# Designing a minibinder against a Thoeris anti-defense 2-like protein

The target is Thoeris anti-defense 2-like domain-containing protein.

Target sequence: MEISHELKGVTLEEMKEMGASFGIGMAIELMKEERIRVARRGWNGKDMFLAYQSGYPDGIPINKNTAEATGIKEGTVCKFQPYIMMKTADNTFVPWLASQTDLLAEDYYIVE

Starting binder sequence: GMDEISDEELFAAFEETKKAIKEGKPNLQAAWYLFYLMLRRQSRYSKSSDKKKREIAEKLKAAIYELRDMIKEVLAQ

This is the structural model for those sequences.
Amino acid sequence: MEISHELKGVTLEEMKEMGASFGIGMAIELMKEERIRVARRGWNGKDMFLAYQSGYPDGIPINKNTAEATGIKEGTVCKFQPYIMMKTADNTFVPWLASQTDLLAEDYYIVE
Amino acid sequence: GMDEISDEELFAAFEETKKAIKEGKPNLQAAWYLFYLMLRRQSRYSKSSDKKKREIAEKLKAAIYELRDMIKEVLAQ
Repeated sequence: MEISHELKGVTLEEMKEMGASFGIGMAIELMKEERIRVARRGWNGKDMFLAYQSGYPDGIPINKNTAEATGIKEGTVCKFQPYIMMKTADNTFVPWLASQTDLLAEDYYIVE
Repeated sequence: GMDEISDEELFAAFEETKKAIKEGKPNLQAAWYLFYLMLRRQSRYSKSSDKKKREIAEKLKAAIYELRDMIKEVLAQ
């Protein structure tokens, strides 16, 4: 597209390269608005991160697996709300359940 | 949203952040947050059909680069 002079993209990359640290509010905004992954410096596994999963808030026809699990007829249009997911150190993805410590943390950073 | 700070308040926060850095009392988390706020507004204003907002976007661009350089100098200490 457009010759926007991609200031935002270049500058977000500089924030990452300069090791910006920030709190939960900015972390959520970066994940939600910029689709940028973040992590906490206090997590010792460097392959852990948080990401915004946009879901299907407008609906999608459910597949057989979902229909079987729910008892809802396959093909029924169902909405899937967004959530923040966490990649764990053992390479799995789960919904993120933020602790009080996570909410108050200021050691969030942009991951690759 | 309605709760967004004004352009004047944003530039005032930028001047206060610069003053704190120059006085040797940087709060880098606050500086990074301000940096991102200016960046989001610059991005939105640069695409605006309103010439005055595009002019503010140019001022924001200059402020963003100035703040980046100041943060870089703090980190080099």

All structures and binding outcomes here are computed predictions, and none comes from an experiment.

## 1. Tryptophan 32 to tyrosine

Changing tryptophan 32 to tyrosine, in the binder's second helix, is expected to hurt. Tryptophan lies against the target's Met15, Met18 and Ala20, while tyrosine loses Met18. Binder Arg68 also leaves Met18, although it and Lys72 gain contacts with target Glu14. The smaller ring probably covers this nonpolar patch less well. The starting design remains the current lead.

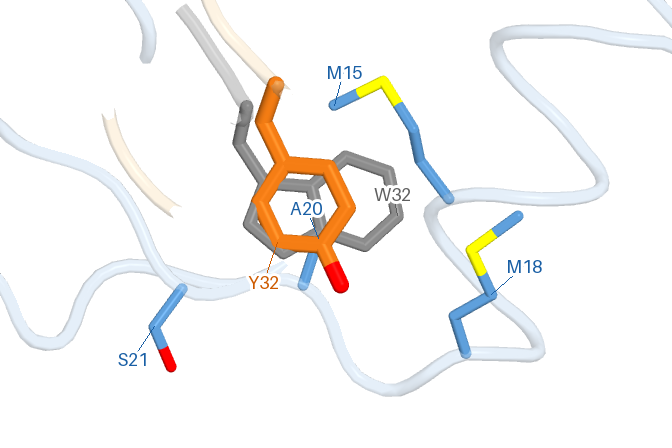
Tryptophan 32 to tyrosine, with the old side chain gray, the new one orange, and target Met15, Met18, Ala20 and Ser21 blue. Dashes in these pictures mark polar contacts in a single prediction; a bond that most other predictions lack is treated as absent in the text.

## 2. Edits at positions 36, 39 and 42

This variant changes tyrosine 36 to glutamine, leucine 39 to methionine and glutamine 42 to leucine, all in helix 2. Predicted affinity falls sharply. In the current lead, Tyr36 touches target Leu12, Met26 and Leu30 and hydrogen-bonds to Glu34, while binder Leu39 and Gln42 meet the surface around target Leu7. The variant cannot be placed reliably on the target. Losing the tyrosine ring is a plausible cause, but the edits are not separated here.

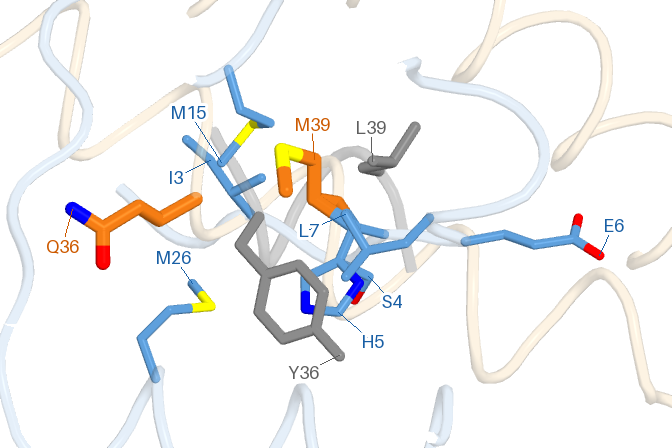
Tyrosine 36 to glutamine and leucine 39 to methionine, with target residues including Leu7, Met15 and Met26.

## 3. Glutamine 29 to proline

With glutamine 29 changed to proline, predicted affinity rises. The glutamine only grazes target Ser21, Phe22 and Glu106, whereas proline rests against Glu106. Binder Trp32 also gains contact with target Met26, and binder Tyr33 with target Glu29. Proline is often tolerated near the start of a helix, and its rigid ring may help seat helix 2. This variant becomes the current lead.

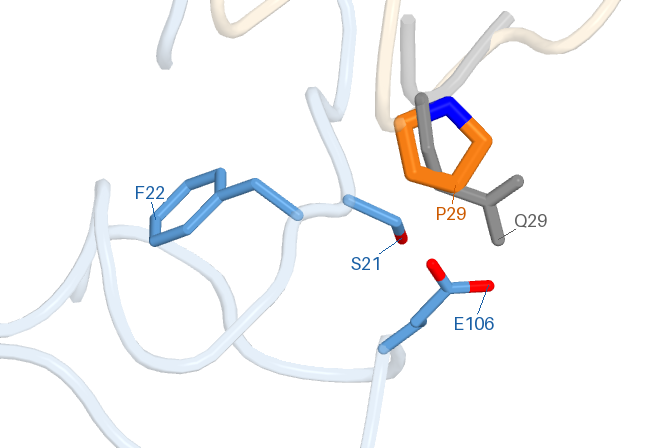
Glutamine 29 to proline, beside target Ser21, Phe22 and Glu106.

## 4. Edits at positions 28, 39 and 75

Combining leucine 28 to proline, leucine 39 to glutamine and leucine 75 to phenylalanine is expected to hurt greatly. Beforehand, Leu39 sits against target Lys8, Thr11 and Leu12, while binder Leu28 and Leu75 merely brush target Ser21 and Met18, respectively. No dependable bound arrangement emerges for the variant. A polar amide may suit position 39 poorly, or consecutive prolines may distort the start of helix 2.

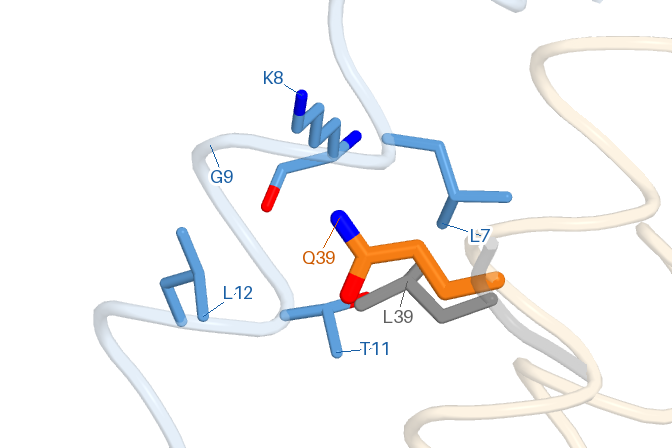
Leucine 39 to glutamine, with target Leu7, Lys8, Gly9, Thr11 and Leu12.

## 5. Edits at positions 28, 33 and 37

A variant with leucine 28 to valine, tyrosine 33 to histidine and leucine 37 to alanine is expected to be a much weaker binder. Of these helix 2 residues, only Tyr33 engages the target closely, lying on Met26 and hydrogen-bonding to Glu29. The shorter histidine might not manage both jobs, but the variant's placement is too uncertain to tell, and the other edits may contribute.

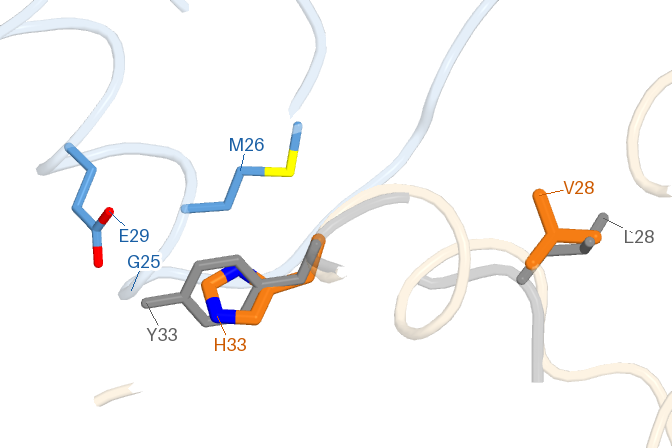
Tyrosine 33 to histidine and leucine 28 to valine, overlaid on the current lead's pose, with target Gly25, Met26 and Glu29.

## 6. Edits at positions 28, 33 and 46

The edits are leucine 28 to serine, tyrosine 33 to arginine and serine 46 to asparagine, and predicted affinity falls. Arg33 only skims target Gly25, Met26 and Glu29, giving up the tyrosine's packing and hydrogen bond. Binder Ser43 loses target Lys8, while positions 28 and 46 stay at the margins. The missing ring is a likely contributor, though its effect is not isolated.

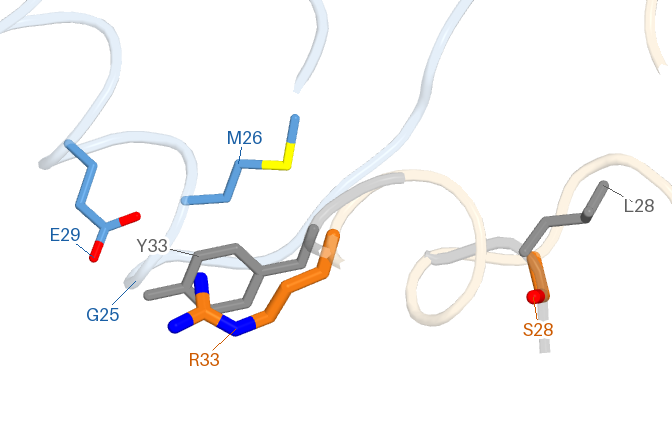
Tyrosine 33 to arginine and leucine 28 to serine, with target Gly25, Met26 and Glu29.

## 7. Edits at positions 35, 36 and 46

Together, phenylalanine 35 to isoleucine, tyrosine 36 to phenylalanine and serine 46 to alanine are expected to hurt. Ile35 keeps target Met15 but loses Thr11. Phe36 meets target Met26, Glu29 and Leu30 but loses Leu12 and, lacking a hydroxyl, the hydrogen bond to Glu34. Binder Pro29, Trp32 and Tyr33 also shed interactions. This suggests that the hydroxyl helps position the helix, although the accompanying edits leave room for doubt.

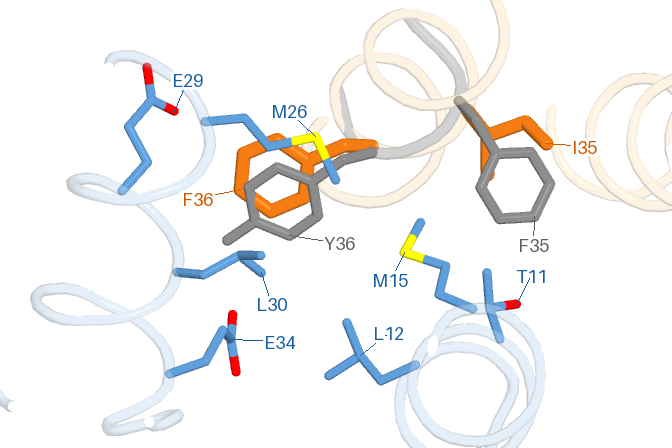
Tyrosine 36 to phenylalanine and phenylalanine 35 to isoleucine, with target residues including Thr11, Met15, Met26 and Glu34.

## 8. Edits at positions 33, 39 and 46

After changing tyrosine 33 to arginine, leucine 39 to phenylalanine and serine 46 to glutamate, predicted affinity falls steeply. Locally the edits look reasonable: Arg33 forms a salt bridge with target Glu29, Phe39 trades target Leu12 for Leu7, and Glu46 reaches target Ser4. However, binder Arg40 loses its own bridge to Glu29, and binder Pro29 and Trp32 lose target Glu106 and Met26, respectively. The new contacts may come at the expense of better ones.

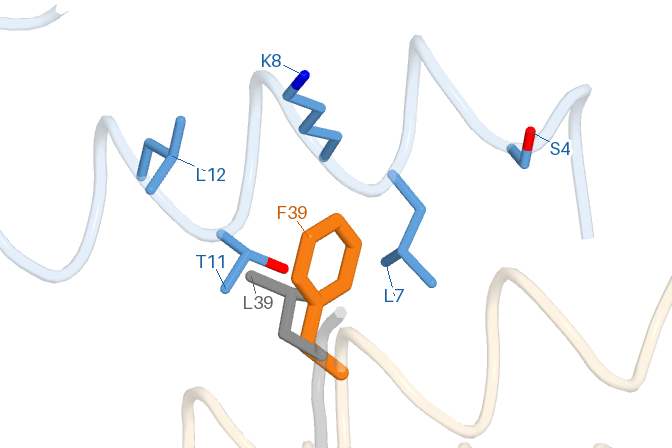
Leucine 39 to phenylalanine, with target Ser4, Leu7, Lys8, Thr11 and Leu12.

## 9. Tyrosine 65 to glutamine

Editing tyrosine 65 to glutamine, in helix 3, leaves predicted affinity about the same. The tyrosine leans on target Leu7, and the glutamine makes no lasting contact with the target. That ring contact therefore seems to contribute little. The current lead keeps Tyr65.

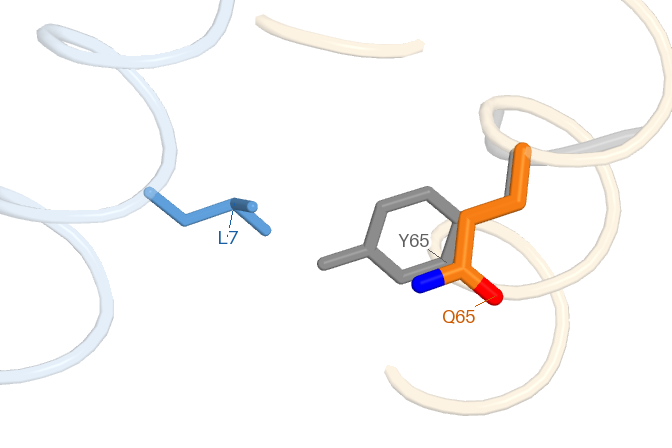
Tyrosine 65 to glutamine, beside target Leu7.

## 10. Leucine 28 to arginine

Changing leucine 28 to arginine is expected to give a weaker binder. Both side chains make only glancing contact with target Ser21. Much farther along helix 2, Ser43 loses its contact with target Lys8, but the local contacts do not explain the result.

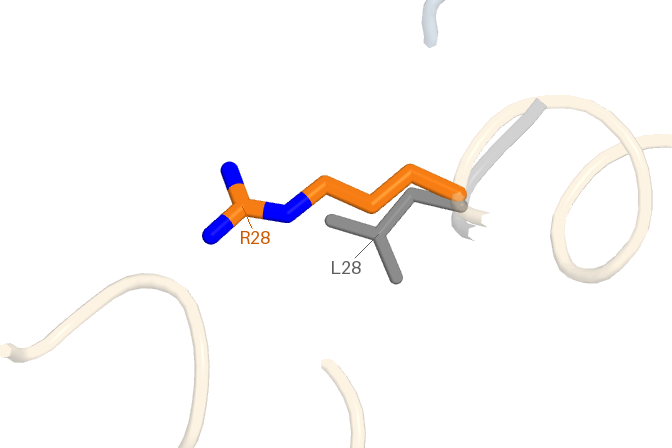
Leucine 28 to arginine, with no target residue near enough to show.

## 11. Edits at positions 3, 28 and 35

This variant combines aspartate 3 to serine, leucine 28 to methionine and phenylalanine 35 to leucine, and predicted affinity rises. Position 3, in a loop, has no stable target contact before or after, and position 28 still just brushes target Ser21. Leu35 keeps the nonpolar contact with target Met15 but drops Thr11. These contacts do not account for the gain, and no single edit can claim it. All three pass into the current lead.

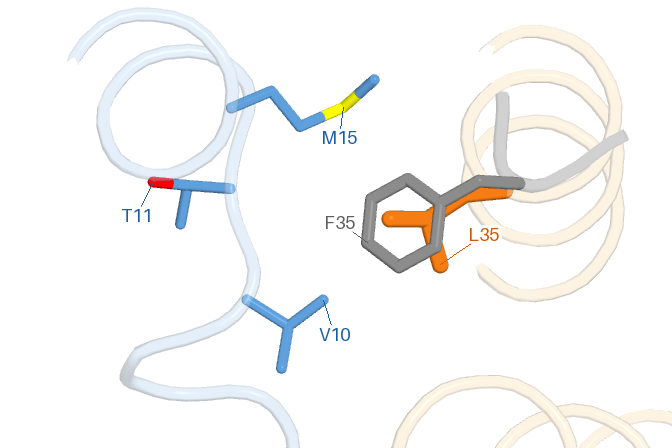
Phenylalanine 35 to leucine, with target Val10, Thr11 and Met15.

## 12. Leucine 39 to methionine

On its own, leucine 39 to methionine is expected to make little difference. In this comparison leucine touches target Val10, and the longer methionine adds Thr11 and Met15. Meanwhile, binder Arg40 loses its salt bridge to target Glu29, so gain and loss may cancel. Leu39 stays.

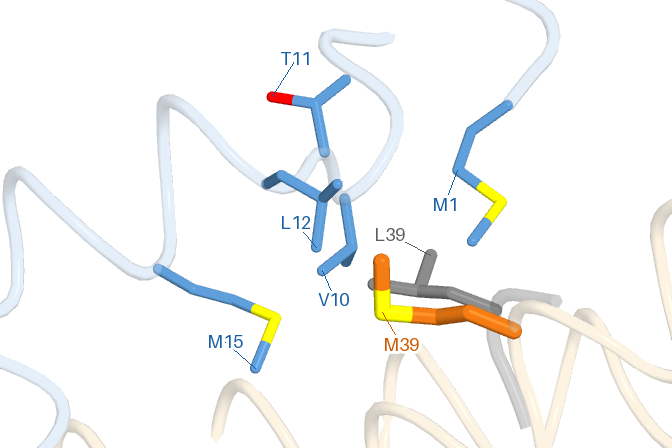
Leucine 39 to methionine, with target residues including Val10, Thr11 and Met15.

## 13. Tyrosine 36 to isoleucine

The edit of tyrosine 36 to isoleucine is expected to hurt severely. Tyrosine spans target Leu12, Met26, Glu29, Leu30 and Glu34, and hydrogen-bonds to the last of these. With isoleucine, the complex has no reliable predicted arrangement. A short, branched side chain probably cannot replace the ring's reach or its polar tip, which fits the losses in the variants carrying glutamine or phenylalanine here.

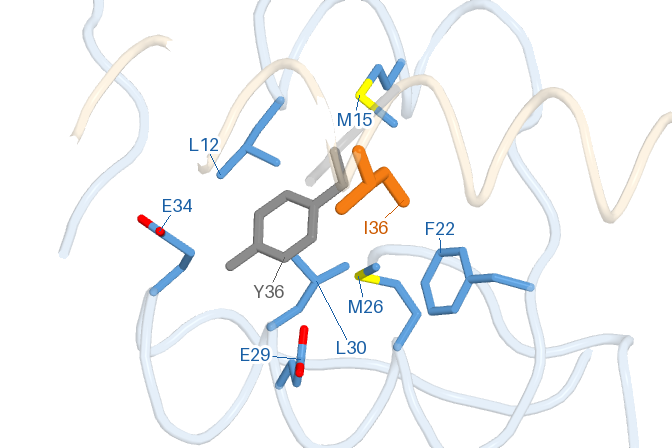
Tyrosine 36 to isoleucine, with target residues including Leu12, Met26, Leu30 and Glu34.

## 14. Glutamine 42 to phenylalanine

With glutamine 42 changed to phenylalanine, predicted affinity holds steady. The ring keeps target Leu7 and adds Ser4, while binder Leu35 and Leu39 pick up target Val10 and Met15, respectively. Extra packing toward this end of helix 2 apparently offers little, and the edit is not kept.

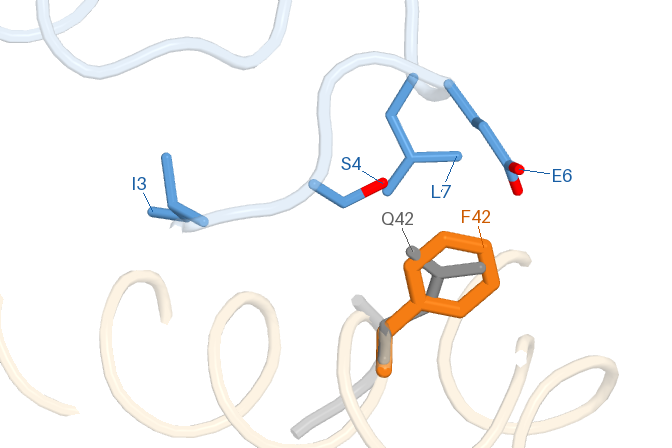
Glutamine 42 to phenylalanine, with target Ile3, Ser4, Glu6 and Leu7.

## 15. Arginine 68 to lysine

Changing arginine 68 to lysine, in helix 3, is expected to help. Arginine forms a salt bridge with target Glu14, touches Val10 and hydrogen-bonds to the backbone of Gly9. Lysine retains only the packing and salt bridge with Glu14. Its smaller charged group may fit more comfortably, but the contacts alone do not explain the improvement. The variant becomes the current lead.

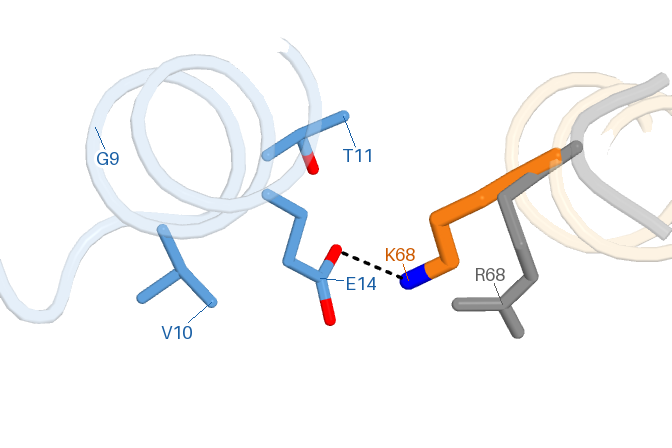
Arginine 68 to lysine, with target Gly9, Val10, Thr11 and Glu14.

## 16. Methionine 28 to tryptophan

The edit of methionine 28 to tryptophan leaves predicted affinity essentially unchanged. Despite its bulk, tryptophan only grazes target Ser21, as methionine does. In helix 3, Lys68 shifts its packing from target Glu14 to Thr11, where it also hydrogen-bonds, and binder Lys72 gains a salt bridge to Glu14. The rearrangement brings no evident benefit, and Met28 stays.

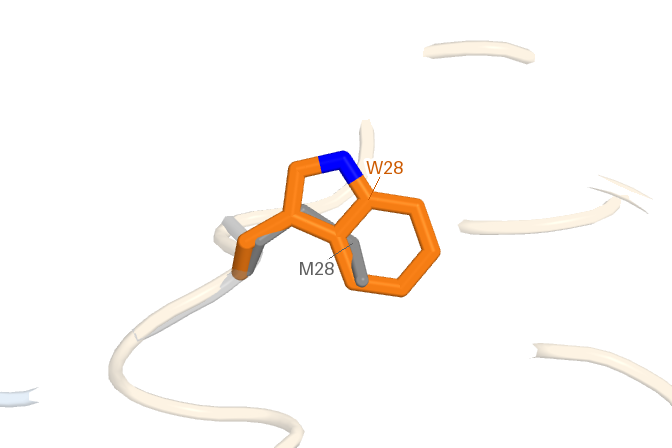
Methionine 28 to tryptophan, with no target residue within drawing range.

## 17. Tryptophan 32 to isoleucine

When tryptophan 32 changes to isoleucine, predicted affinity falls by a wide margin. Isoleucine keeps target Ala20 but exchanges Met15 and Met18 for Phe22 and Met26. Binder Arg40 also loses its packing and salt bridge with target Glu33. As with tyrosine at this position, the likely problem is poorer coverage of the methionines that the broad indole ring spans.

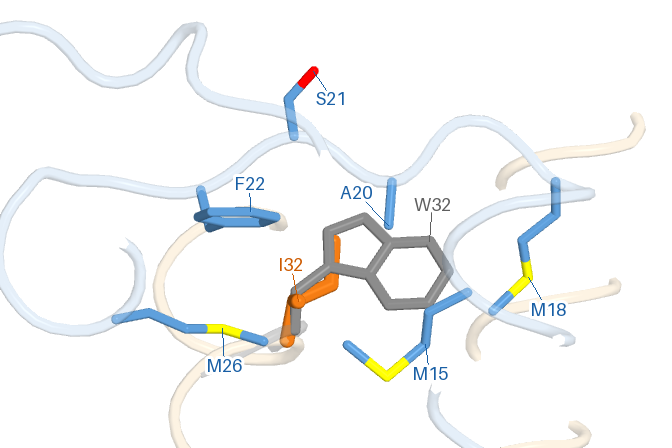
Tryptophan 32 to isoleucine, with target residues including Met15, Met18, Ala20, Phe22 and Met26.

## 18. Serine 46 to alanine

Changing serine 46 to alanine is expected neither to help nor to hurt. Neither residue holds a steady target contact from this site late in helix 2, so the hydroxyl appears dispensable. The edit is not carried forward.

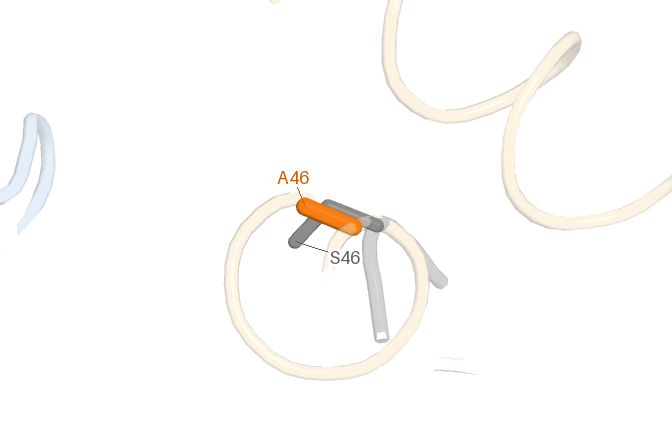
Serine 46 to alanine, with no target residue close enough to appear.

## The best design and what the target wants

The best design is variant 15, which is expected to be a far stronger binder than the start and has a confidently predicted interface. It carries aspartate 3 to serine, leucine 28 to methionine, glutamine 29 to proline, phenylalanine 35 to leucine and arginine 68 to lysine.

Final sequence: GMSEISDEELFAAFEETKKAIKEGKPNMPAAWYLLYLMLRRQSRYSKSSDKKKREIAEKLKAAIYELKDMIKEVLAQ

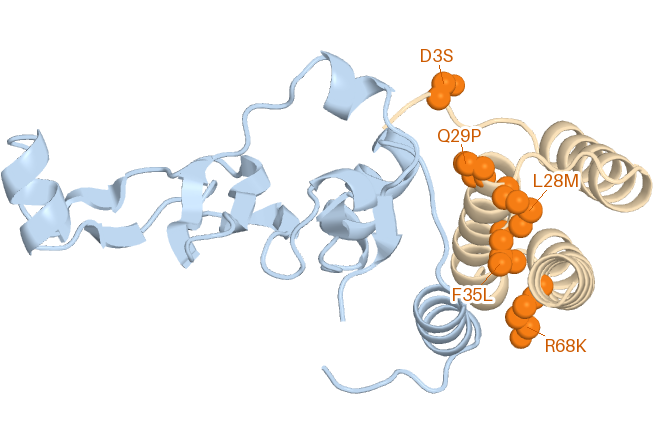
The final complex, with the target pale blue, the binder pale orange, and side chains that differ from the start as orange spheres.

The predictions favor an interface centered on the aromatic residues of binder helix 2. Trp32 covers target Met15, Met18 and Ala20, while Tyr36 combines nonpolar packing with a hydrogen bond to target Glu34. Tyr33 plays a similar role at target Met26 and Glu29, though its support comes only from combined edits.

Around this core, the predictions favor proline at 29 and nonpolar side chains at 35 and 39, where leucine serves well. Positive charges complement the target's glutamates: binder Arg40 pairs with Glu29 and Glu33, and lysine is preferred to arginine at 68, opposite target Glu14.

The edits to avoid are those that shrink the rings at 32 or 36, put arginine at 28 or, less certainly, replace Tyr33 or make position 39 polar. The single edits tried at 42, 46 and 65 are neutral, and added contact does not by itself mean higher predicted affinity.